The target is the tail completion protein gp17, from Pseudomonadota, or possibly one domain of it: METALRALLASSPAVSALISDTRLQINWGVHPQGVALPALVLNVISDRDNSLHMQGTGGLWQGRVQIDCYGAVYADALALADAAIALLHGHRAAPFALILMDARRDHHDTGAADRPYRIGLDFIINYRRA

The starting binder is an antibody Fv, with heavy and light variable domains: VH: EVQLLESGGGLVQPGGSLRLSCAASGITFEDGSFEYWVRQAPGKGLEWIGSIFLEDGPTTYYADSAKGRFTISRDNSKNTLYLQMNSLRAEDTAVYYCARGLGKTKLYMRLWGQGTLVTVSS VL: DIQMTQSPSSLSASVGDRVTITCQASESVFANLLAWYQQKPGKAPKLLIYRASNLQSGVPSRFSGSGSGTDFTLTISSLQPEDFATYYCQQLYVLYDVEYTFGGGTKVEIK

Backbone model:
Amino acid sequence: METALRALLASSPAVSALISDTRLQINWGVHPQGVALPALVLNVISDRDNSLHMQGTGGLWQGRVQIDCYGAVYADALALADAAIALLHGHRAAPFALILMDARRDHHDTGAADRPYRIGLDFIINYRRA
Amino acid sequence: EVQLLESGGGLVQPGGSLRLSCAASGITFEDGSFEYWVRQAPGKGLEWIGSIFLEDGPTTYYADSAKGRFTISRDNSKNTLYLQMNSLRAEDTAVYYCARGLGKTKLYMRLWGQGTLVTVSS
Amino acid sequence: DIQMTQSPSSLSASVGDRVTITCQASESVFANLLAWYQQKPGKAPKLLIYRASNLQSGVPSRFSGSGSGTDFTLTISSLQPEDFATYYCQQLYVLYDVEYTFGGGTKVEIK
């Protein structure tokens, strides 16, 4: 799930328009010290085997992933959020059975050096685990 | 020196086909490459034809004027971009450019070839 | 589909003049993804400005871009002999689909 989701974001033309180095600026866990903005940070909130509710189906999992969209200016955080929603909401391609946006939170930071603007997005990720 | 060089232009009859090539030197076509085809009719403005993005595998996009008739492909082993044009019409007469994005300008047409003329006439 | 209206279609100016070229999109341009290109006769276009206001490396500082949403401007603060060319804006739509649209061009000629 994690590798495929990051790769999907990194391959998006809209994300690539906003992020100069997707290898450094799209990260699981934390935004690395000294790495430029705009940036995406992904965190697994929950991940469970959902196939137990569907008799005769195995390996279907459901994750909840928070994607934080950071920008030095609010417009950049907003554009990243729009790009992530456009890419991920309704997405259906292996290994993903269906991705849906569930929630958005604006954190109203000022974009100061230690307080970048942040928009948090929650996605429900239905995927097959090998 | 980084260069793009188009070839394969010429005279073709309406309904015909033609394949354009864009050879790169000084750089390689590989992962993270974004390439474009643009045409310009004599005395007219620029028109985007299509793009090939290879961030995670080849994805192609086409202008409405090209959909169903033109196909963009790339052969990384030959370091060459292609435009296959089918069902050509008189309005396809133009100079055809290949272009590539670089770094911060990867979604923009930073590096251009010199162009190759395609003439569609009876 | 997004239409780009570029004005004027041509202009005449003298060396040293301030030149302003406008570009209007039929709908708001995502993330100000708009480029300006210069093209001289018989040559390929050259990228001047990306993302509405960012000057490309190697482009003289007399060139500047501004604007947002639907209205964008290229300014040449003091026209030089080498600046007589045709200028094109281009929007980059990459959100749900990919569509690149050029404006019709503005020819800048010697007065």
């Amino acid at each position: 799930m994690e590798t495929a989701l990051r790769a999907l974001l990194a391959s998006s033309p809209a994300v690539s328009a906003l992020i100069s180095d997707t290898r450094l600026q799209i990260n699981w866990g934390v935004h690395p010290q000294g790495v430029a903005l705009p940036a995406l940070v992904l965190n697994v909130i929950s991940d469970r085997d959902n196939s137990l509710h569907m008799q005769g189906t195995g390996g279907l999992w459901q994750g909840r992933v928070q994607i934080d969209c950071y920008g030095a200016v609010y417009a950049d955080a907003l554009a990243l959020a729009d790009a992530a929603i456009a890419l991920l909401h309704g997405h259906r391609a292996a290994p993903f059975a269906l991705i849906l946006m569930d929630a958005r939170r604006d954190h109203h930071d000022t974009g100061a050096a230690d307080r970048p603007y942040r928009i948090g997005l929650d996605f429900i990720i239905n995927y097959r685990r090998a | 020196e980084v260069q793009l060089l188009e070839s394969g232009g010429g005279l073709v009859q309406p309904g015909g086909s033609l394949r354009l090539s864009c050879a790169a030197s000084g750089i390689t076509f590989e992962d993270g490459s974004f390439e474009y085809w643009v045409r310009q009719a004599p005395g007219k403005g620029l028109e985007w034809i299509g793009s090939i993005f290879l961030e995670d595998g080849p994805t192609t996009y086409y202008a409405d004027s090209a959909k169903g008739r033109f196909t963009i492909s790339r052969d990384n082993s030959k370091n060459t971009l292609y435009l296959q044009m089918n069902s050509l019409r008189a309005e396809d007469t133009a100079v055809y450019y290949c272009a590539r994005g670089l770094g911060k300008t990867k979604l923009y047409m930073r590096l251009w070839g010199q162009g190759t003329l395609v003439t569609v006439s009876s | 589909d997004i239409q780009m209206t570029q004005s004027p279609s041509s202009l005449s100016a003298s060396v040293g003049d301030r030149v302003t070229i406008t570009c209007q999109a039929s709908e708001s341009v995502f993330a100000n993804l708009l480029a300006w290109y210069q093209q001289k006769p018989g040559k390929a276009p050259k990228l001047l400005i990306y993302r509405a206001s960012n000057l490309q490396s190697g482009v003289p500082s007399r060139f500047s871009g501004s604007g947002s949403g639907t209205d964008f401007t290229l300014t040449i603060s003091s026209l030089q002999p080498e600046d007589f060319a045709t200028y094109y804006c281009q929007q980059l739509y990459v959100l749900y689909d990919v569509e690149y649209t050029f404006g019709g061009g503005t020819k800048v000629e010697i007065k």

Binder residues carry the prefix H: or L: and are numbered sequentially along each chain, while target residues have no prefix. The site is mostly helical and has two parts. One runs from Ala10 to Arg23, taking in Pro13, Ser16, Ala17 and a short loop from Ile19 to Asp21. The other is a helical face made of Asp76, Ala79, Asp82, Ala83 and Ala86.

Every structure and every effect on binding described here comes from computation, with no experiment behind it. Each variant is built on the best design so far, called the template, and compared with it.

## An amide in CDR-L1

Problem: L:Leu33 rests against Ala17. What happens with L:L33N, which puts a polar side chain of similar size there?

Solution: The predicted effect is negative, and the starting design remains the template. The variant has no reliable modelled pose, so its contacts are unknown. Alanine's methyl group offers an amide no hydrogen bond, which probably makes leucine the better neighbour.

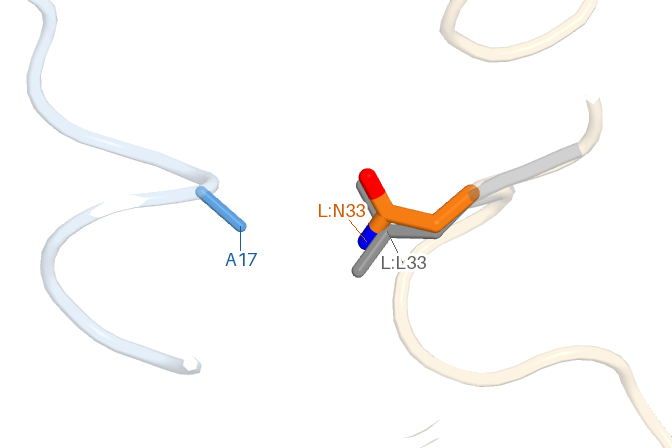
The swap L:L33N, laid onto the template's pose beside Ala17, with the old side chain in gray, the new one in orange and target residues in blue. Throughout, dashed lines are the polar contacts of just the one model drawn; the description keeps to bonds found in a majority of the models.

## Two charges in the heavy chain

Problem: H:Glu55 in CDR-H2 lies against Ser11, while H:Arg110 in CDR-H3 has no consistent contact with the target. How does H:E55T/H:R110A fare?

Solution: This pair has a positive predicted effect and becomes the template. H:Thr55 still meets Ser11, and H:Ala110 makes no lasting contact. Elsewhere, H:Lys106 gains hydrogen bonds to the backbone of Ile19 and Ser20, while H:Leu107 loses touch with Pro13. The new bonds may explain the gain, but neither swap can be credited alone.

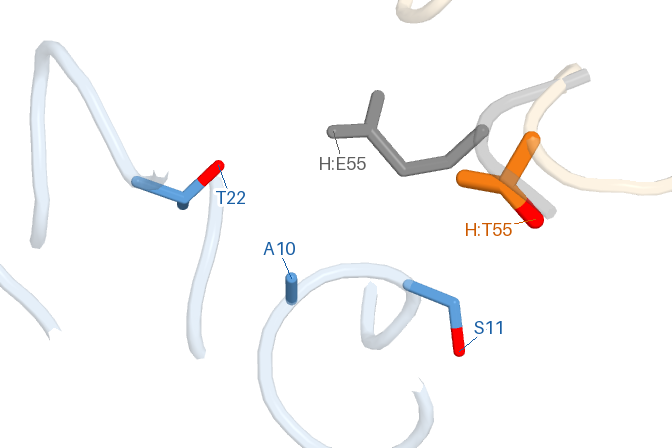
The swap H:E55T, shown with Ala10, Ser11 and Thr22.

## Two leucines, two asparagines

Problem: H:Leu107 in CDR-H3 covers Ser16 and Ala17, and L:Leu95 in CDR-L3 covers Ala83 and Ala86. What does H:L107N/L:L95N do?

Solution: The predicted effect is strongly negative, and the template stands. No dependable pose emerges. Both parts of the site lose a hydrophobic partner at once, and amides would be poorly satisfied among these alanines, though the loss cannot be divided between the swaps.

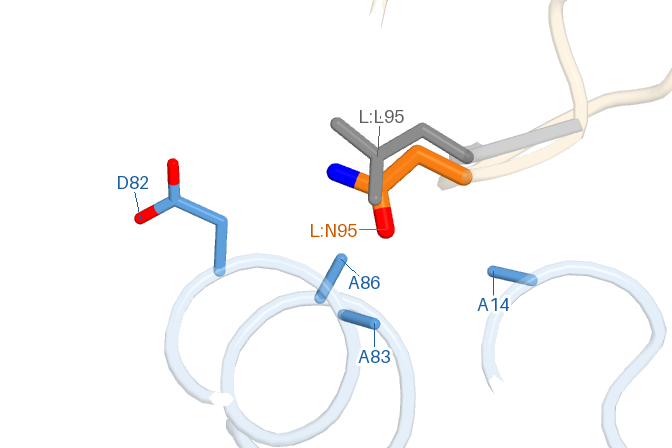
The swap L:L95N, shown with Ala14, Asp82, Ala83 and Ala86.

## A lysine and a proline

Problem: H:L107K/L:F30P changes the leucine over Ser16 and Ala17 together with L:Phe30, which sits against Ala79 from CDR-L1. How does the design respond?

Solution: The variant is set aside, with a large negative predicted effect and no trustworthy pose. Lysine brings a charge to an uncharged patch, while proline removes an aromatic ring and constrains the loop backbone. Either could be responsible.

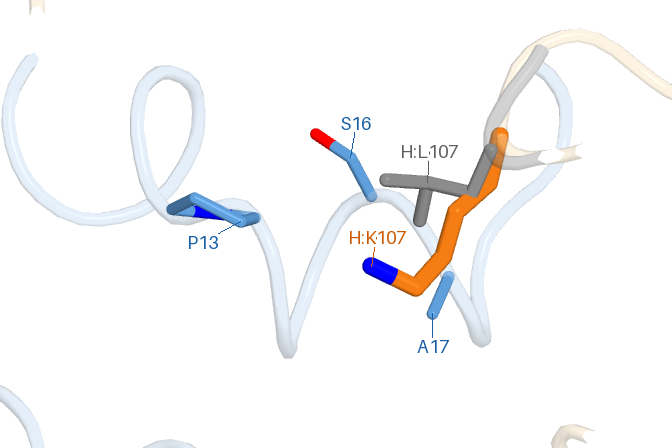
The swap H:L107K, laid onto the template's pose beside Pro13, Ser16 and Ala17.

## Tryptophan in CDR-H3

Problem: H:Lys106 leans on Ser16 and hydrogen bonds to the backbone of Ile19 and Ser20. What comes of H:K106W?

Solution: On its own, this swap has a strongly negative predicted effect, so the lysine stays. The complex can no longer be modelled with confidence. Lysine's flexible chain ends in an ammonium group that can donate hydrogen bonds to several backbone carbonyls at once. A bulky, rigid indole with a single donor probably cannot do the same job.

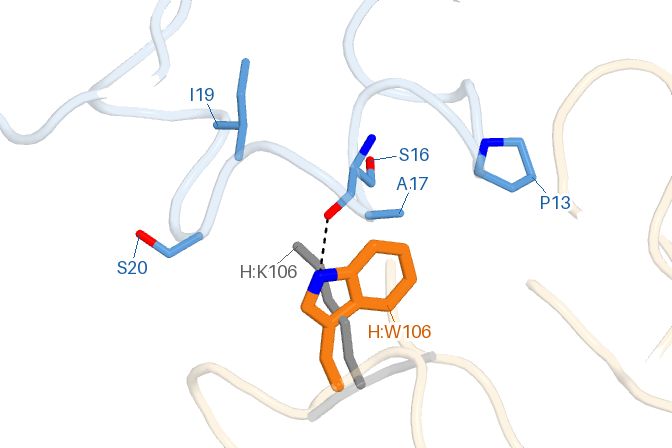
The swap H:K106W, shown with Pro13, Ser16, Ala17, Ile19 and Ser20.

## A ring and a salt bridge

Problem: H:Phe53 in CDR-H2 contacts Pro13, and L:Arg51 in CDR-L2 forms a salt bridge with Asp76. What is the effect of H:F53L/L:R51T?

Solution: It is predicted to be sharply negative, leaving the template unchanged and the pose uncertain. Threonine is short and neutral, so it cannot make the salt bridge, and leucine offers proline less surface than an aromatic ring does. The variant does not reveal which change matters more.

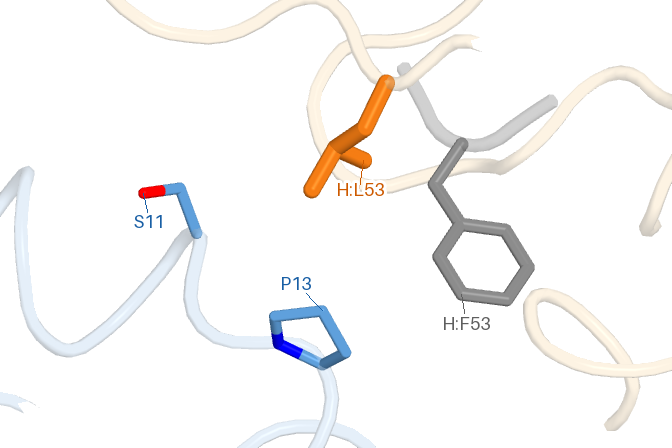
The swap H:F53L, shown with Ser11 and Pro13.

## Aspartate in CDR-H2

Problem: H:Gly57 has no consistent contact with the target. What follows from H:G57D?

Solution: The predicted effect is positive, and H:Asp57 joins the template. It makes no lasting contact either, but its surroundings shift. H:Phe34 moves from Ser16 to Pro13, H:Phe53 picks up Ser12, and H:Leu107 regains Pro13. Replacing a flexible glycine may settle the loop into a more suitable shape, although the contacts give no direct explanation.

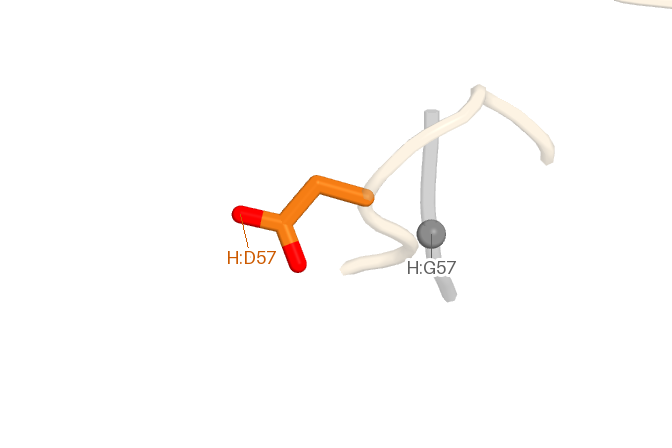
The swap H:G57D, with no target residue close enough to be drawn.

## Two phenylalanines, two valines

Problem: H:Phe53 now spans Ser11, Ser12 and Pro13, while L:Phe30 contacts Ala79. Where does H:F53V/L:F30V lead?

Solution: A large negative effect is predicted, and both rings are kept. The variant yields no convincing pose. Valine is hydrophobic but much shorter than phenylalanine, so it may fail to reach the target at one or both positions.

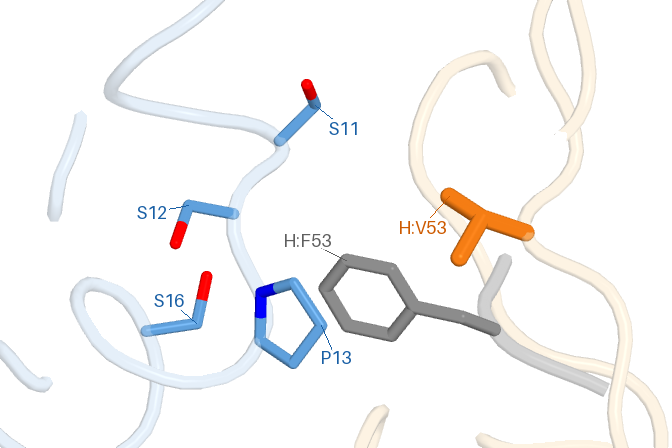
The swap H:F53V, shown with Ser11, Ser12, Pro13 and Ser16.

## Methionine in CDR-H2

Problem: H:F53M changes only the ring lying across Ser11, Ser12 and Pro13. How does methionine compare?

Solution: The predicted effect is about neutral, and the template keeps phenylalanine. H:Met53 holds on to Ser11 and Pro13 but not Ser12, and L:Val98 gains a contact with Pro13. An aromatic ring therefore seems unnecessary here, perhaps because a long, flexible, nonpolar chain can cover much of the same surface.

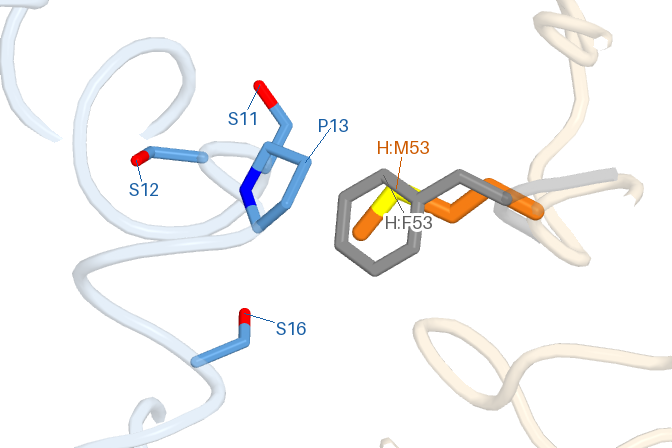
The swap H:F53M, shown with Ser11, Ser12, Pro13 and Ser16.

## Changing sizes in the light chain

Problem: L:Ala31 in CDR-L1 only grazes Leu18 and Ala79, while L:Tyr96 in CDR-L3 rests on Ala86. What happens when L:A31I/L:Y96V enlarges the first and shrinks the second?

Solution: The balance is predicted to be negative, so neither swap is carried forward. L:Ile31 does settle against Leu18, but L:Val96 hardly reaches Ala86. Losing the tyrosine's coverage may outweigh the new contact, though the isoleucine could have a cost of its own.

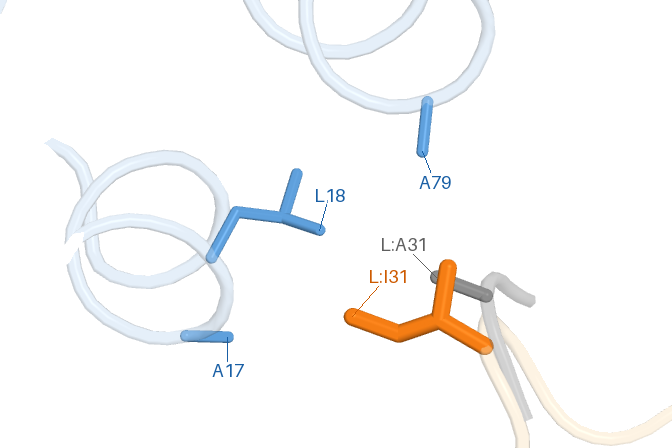
The swap L:A31I, shown with Ala17, Leu18 and Ala79.

## Aspartate in CDR-L3

Problem: L:Leu95 lies over Ala83 and Ala86, near Asp82. What does L:L95D do by itself?

Solution: The leucine stays, because the predicted effect is strongly negative and no reliable pose is found. Aspartate would have to shed water against two methyl groups, and Asp82 may repel it too. This single swap suggests that the position wants a nonpolar side chain, in keeping with the earlier asparagine pair.

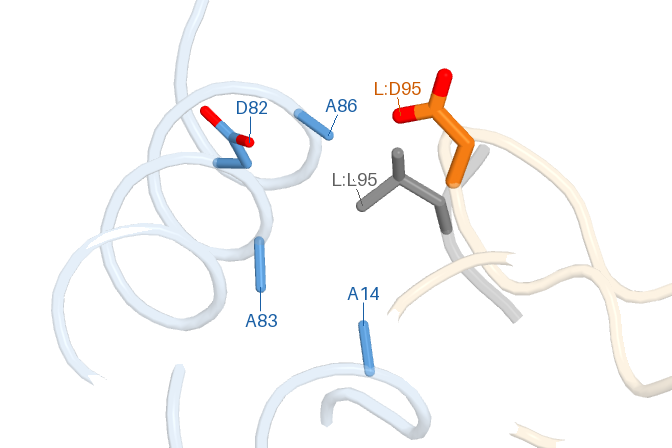
The swap L:L95D, shown with Ala14, Asp82, Ala83 and Ala86.

## One more carbon

Problem: L:Val94 in CDR-L3 touches Pro13 and Ala14. How does the slightly larger side chain of L:V94I fare?

Solution: The predicted effect is negative, and valine is retained. L:Ile94 touches the same two residues, so the contacts do not account for the difference. The space may simply be too snug for an extra carbon.

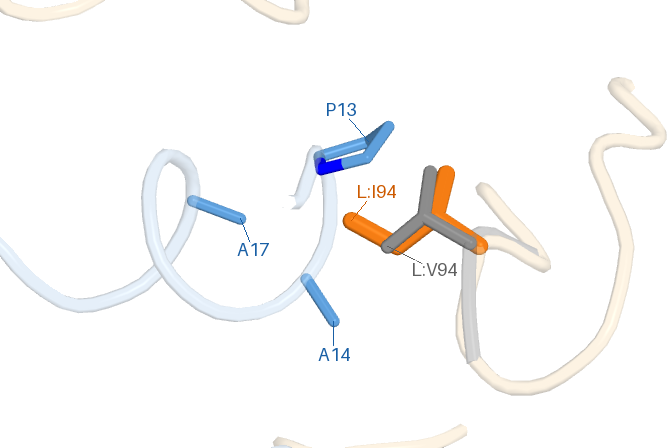
The swap L:V94I, shown with Pro13, Ala14 and Ala17.

## A hydroxyl and a shorter branch

Problem: H:F53Y/L:L95V adds a hydroxyl to the ring over Ser11, Ser12 and Pro13, and shortens the side chain over Ala83 and Ala86. What is the result?

Solution: These conservative-looking swaps have a large negative predicted effect, and the template is unchanged. With no dependable pose to inspect, the cause is open. The hydroxyl may lack room or a partner, or valine may fall short of the two alanines.

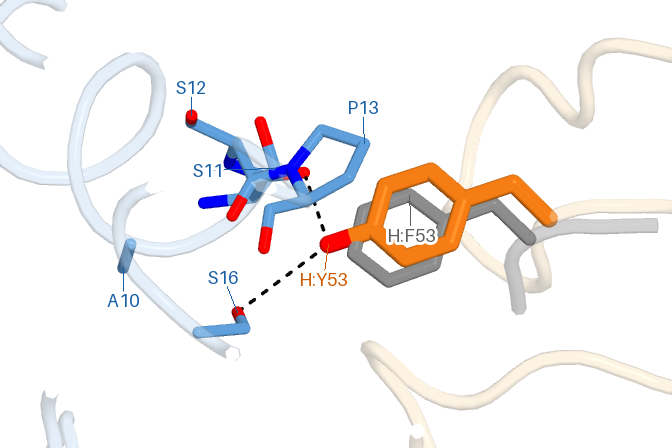
The swap H:F53Y, shown with Ala10, Ser11, Ser12, Pro13 and Ser16.

## Two positions in CDR-H1

Problem: H:Asp31 makes no consistent contact with the target, and H:Phe34 sits against Pro13. What does H:D31Y/H:F34M bring?

Solution: A positive effect is predicted, making this the new template. H:Tyr31 reaches Arg23, and H:Met34 keeps the contact with Pro13. The framework residue H:Tyr61 and L:Val98 also meet Pro13, while H:Lys106 adds a hydrogen bond to the backbone of Ser16. Aromatic rings often pair well with arginine, and methionine may let its neighbours close in around the proline, but the two contributions cannot be separated.

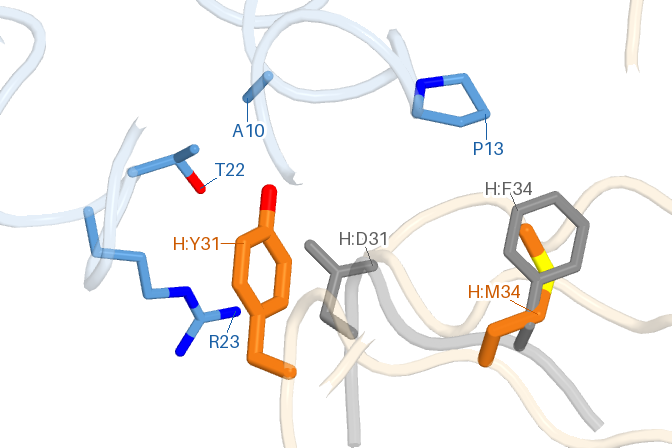
The swaps H:D31Y/H:F34M, shown with Ala10, Pro13, Thr22 and Arg23.

## Histidine in CDR-H3

Problem: H:Leu107 covers Ser16 and Ala17. What changes with H:L107H?

Solution: The predicted effect is essentially nil, and leucine stays in the template. H:His107 contacts Pro13, Ser16 and Ala17 and hydrogen bonds to Ser16. Meanwhile, H:Met34 loses Pro13 and H:Lys106 no longer packs against Ser16, so gains and losses may cancel. This position evidently tolerates some polarity, which cautions against blaming it alone for the earlier asparagine and lysine results.

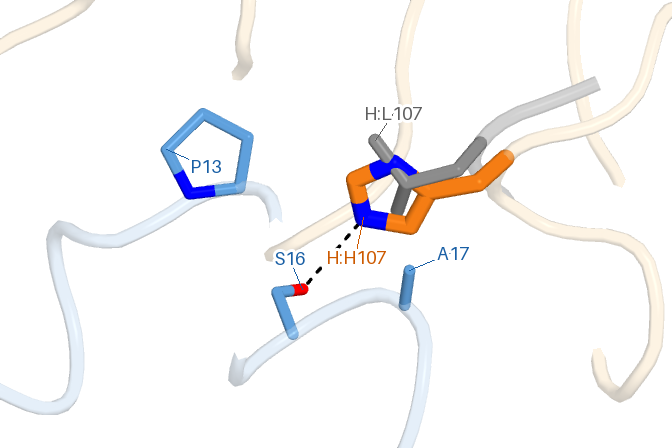
The swap H:L107H, shown with Pro13, Ser16 and Ala17.

## What this target wants

The best design carries H:D31Y/H:F34M/H:E55T/H:G57D/H:R110A and the original light chain: VH: EVQLLESGGGLVQPGGSLRLSCAASGITFEYGSMEYWVRQAPGKGLEWIGSIFLTDDPTTYYADSAKGRFTISRDNSKNTLYLQMNSLRAEDTAVYYCARGLGKTKLYMALWGQGTLVTVSS VL: DIQMTQSPSSLSASVGDRVTITCQASESVFANLLAWYQQKPGKAPKLLIYRASNLQSGVPSRFSGSGSGTDFTLTISSLQPEDFATYYCQQLYVLYDVEYTFGGGTKVEIK

Its predicted binding is far better than that of the starting design, although the modelled interface is only moderately confident.

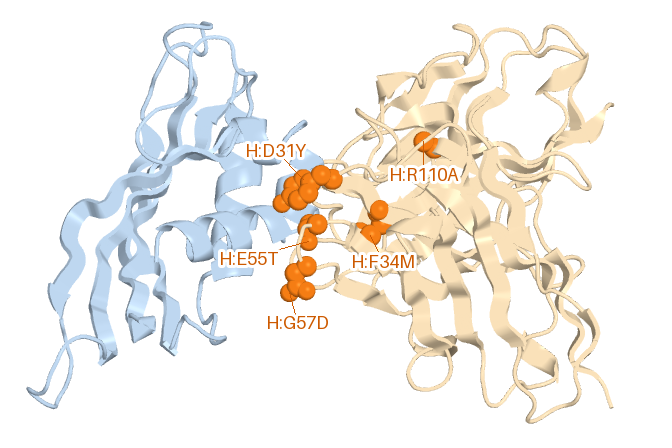
The whole final complex, with the target in pale blue, the binder in pale orange and the side chains that differ from the start as orange spheres.

The predictions favor nonpolar and aromatic side chains gathered around Pro13, supplied here by H:Met34, H:Phe53, H:Tyr61, L:Val94 and L:Val98. Methionine does about as well as phenylalanine at H:53, whereas valine is preferred to isoleucine at L:94. Ala17 is covered by L:Leu33 and by leucine or histidine at H:107. On the other helical face, the predictions favor keeping L:Leu95 over Ala83 and Ala86, with the rings of L:Phe30 and L:Tyr96 reaching Ala79 and Ala86, though those rings were only changed in pairs.

A few polar contacts complete the modelled interface. H:Lys106 bonds to the backbone of Ser16, Ile19 and Ser20, and the backbone of H:Gly32 bonds to Ser16. L:Arg51 pairs with Asp76, while Arg23 meets both H:Tyr31 and a salt bridge from H:Asp56. Away from direct contact, aspartate is favored over glycine at H:57.

The clearest things to avoid, judging by the predictions for single swaps, are an amide at L:33, an acid at L:95, tryptophan at H:106 and extra bulk at L:94. The paired swaps also argue for caution in shortening the side chains that reach this small-residue surface.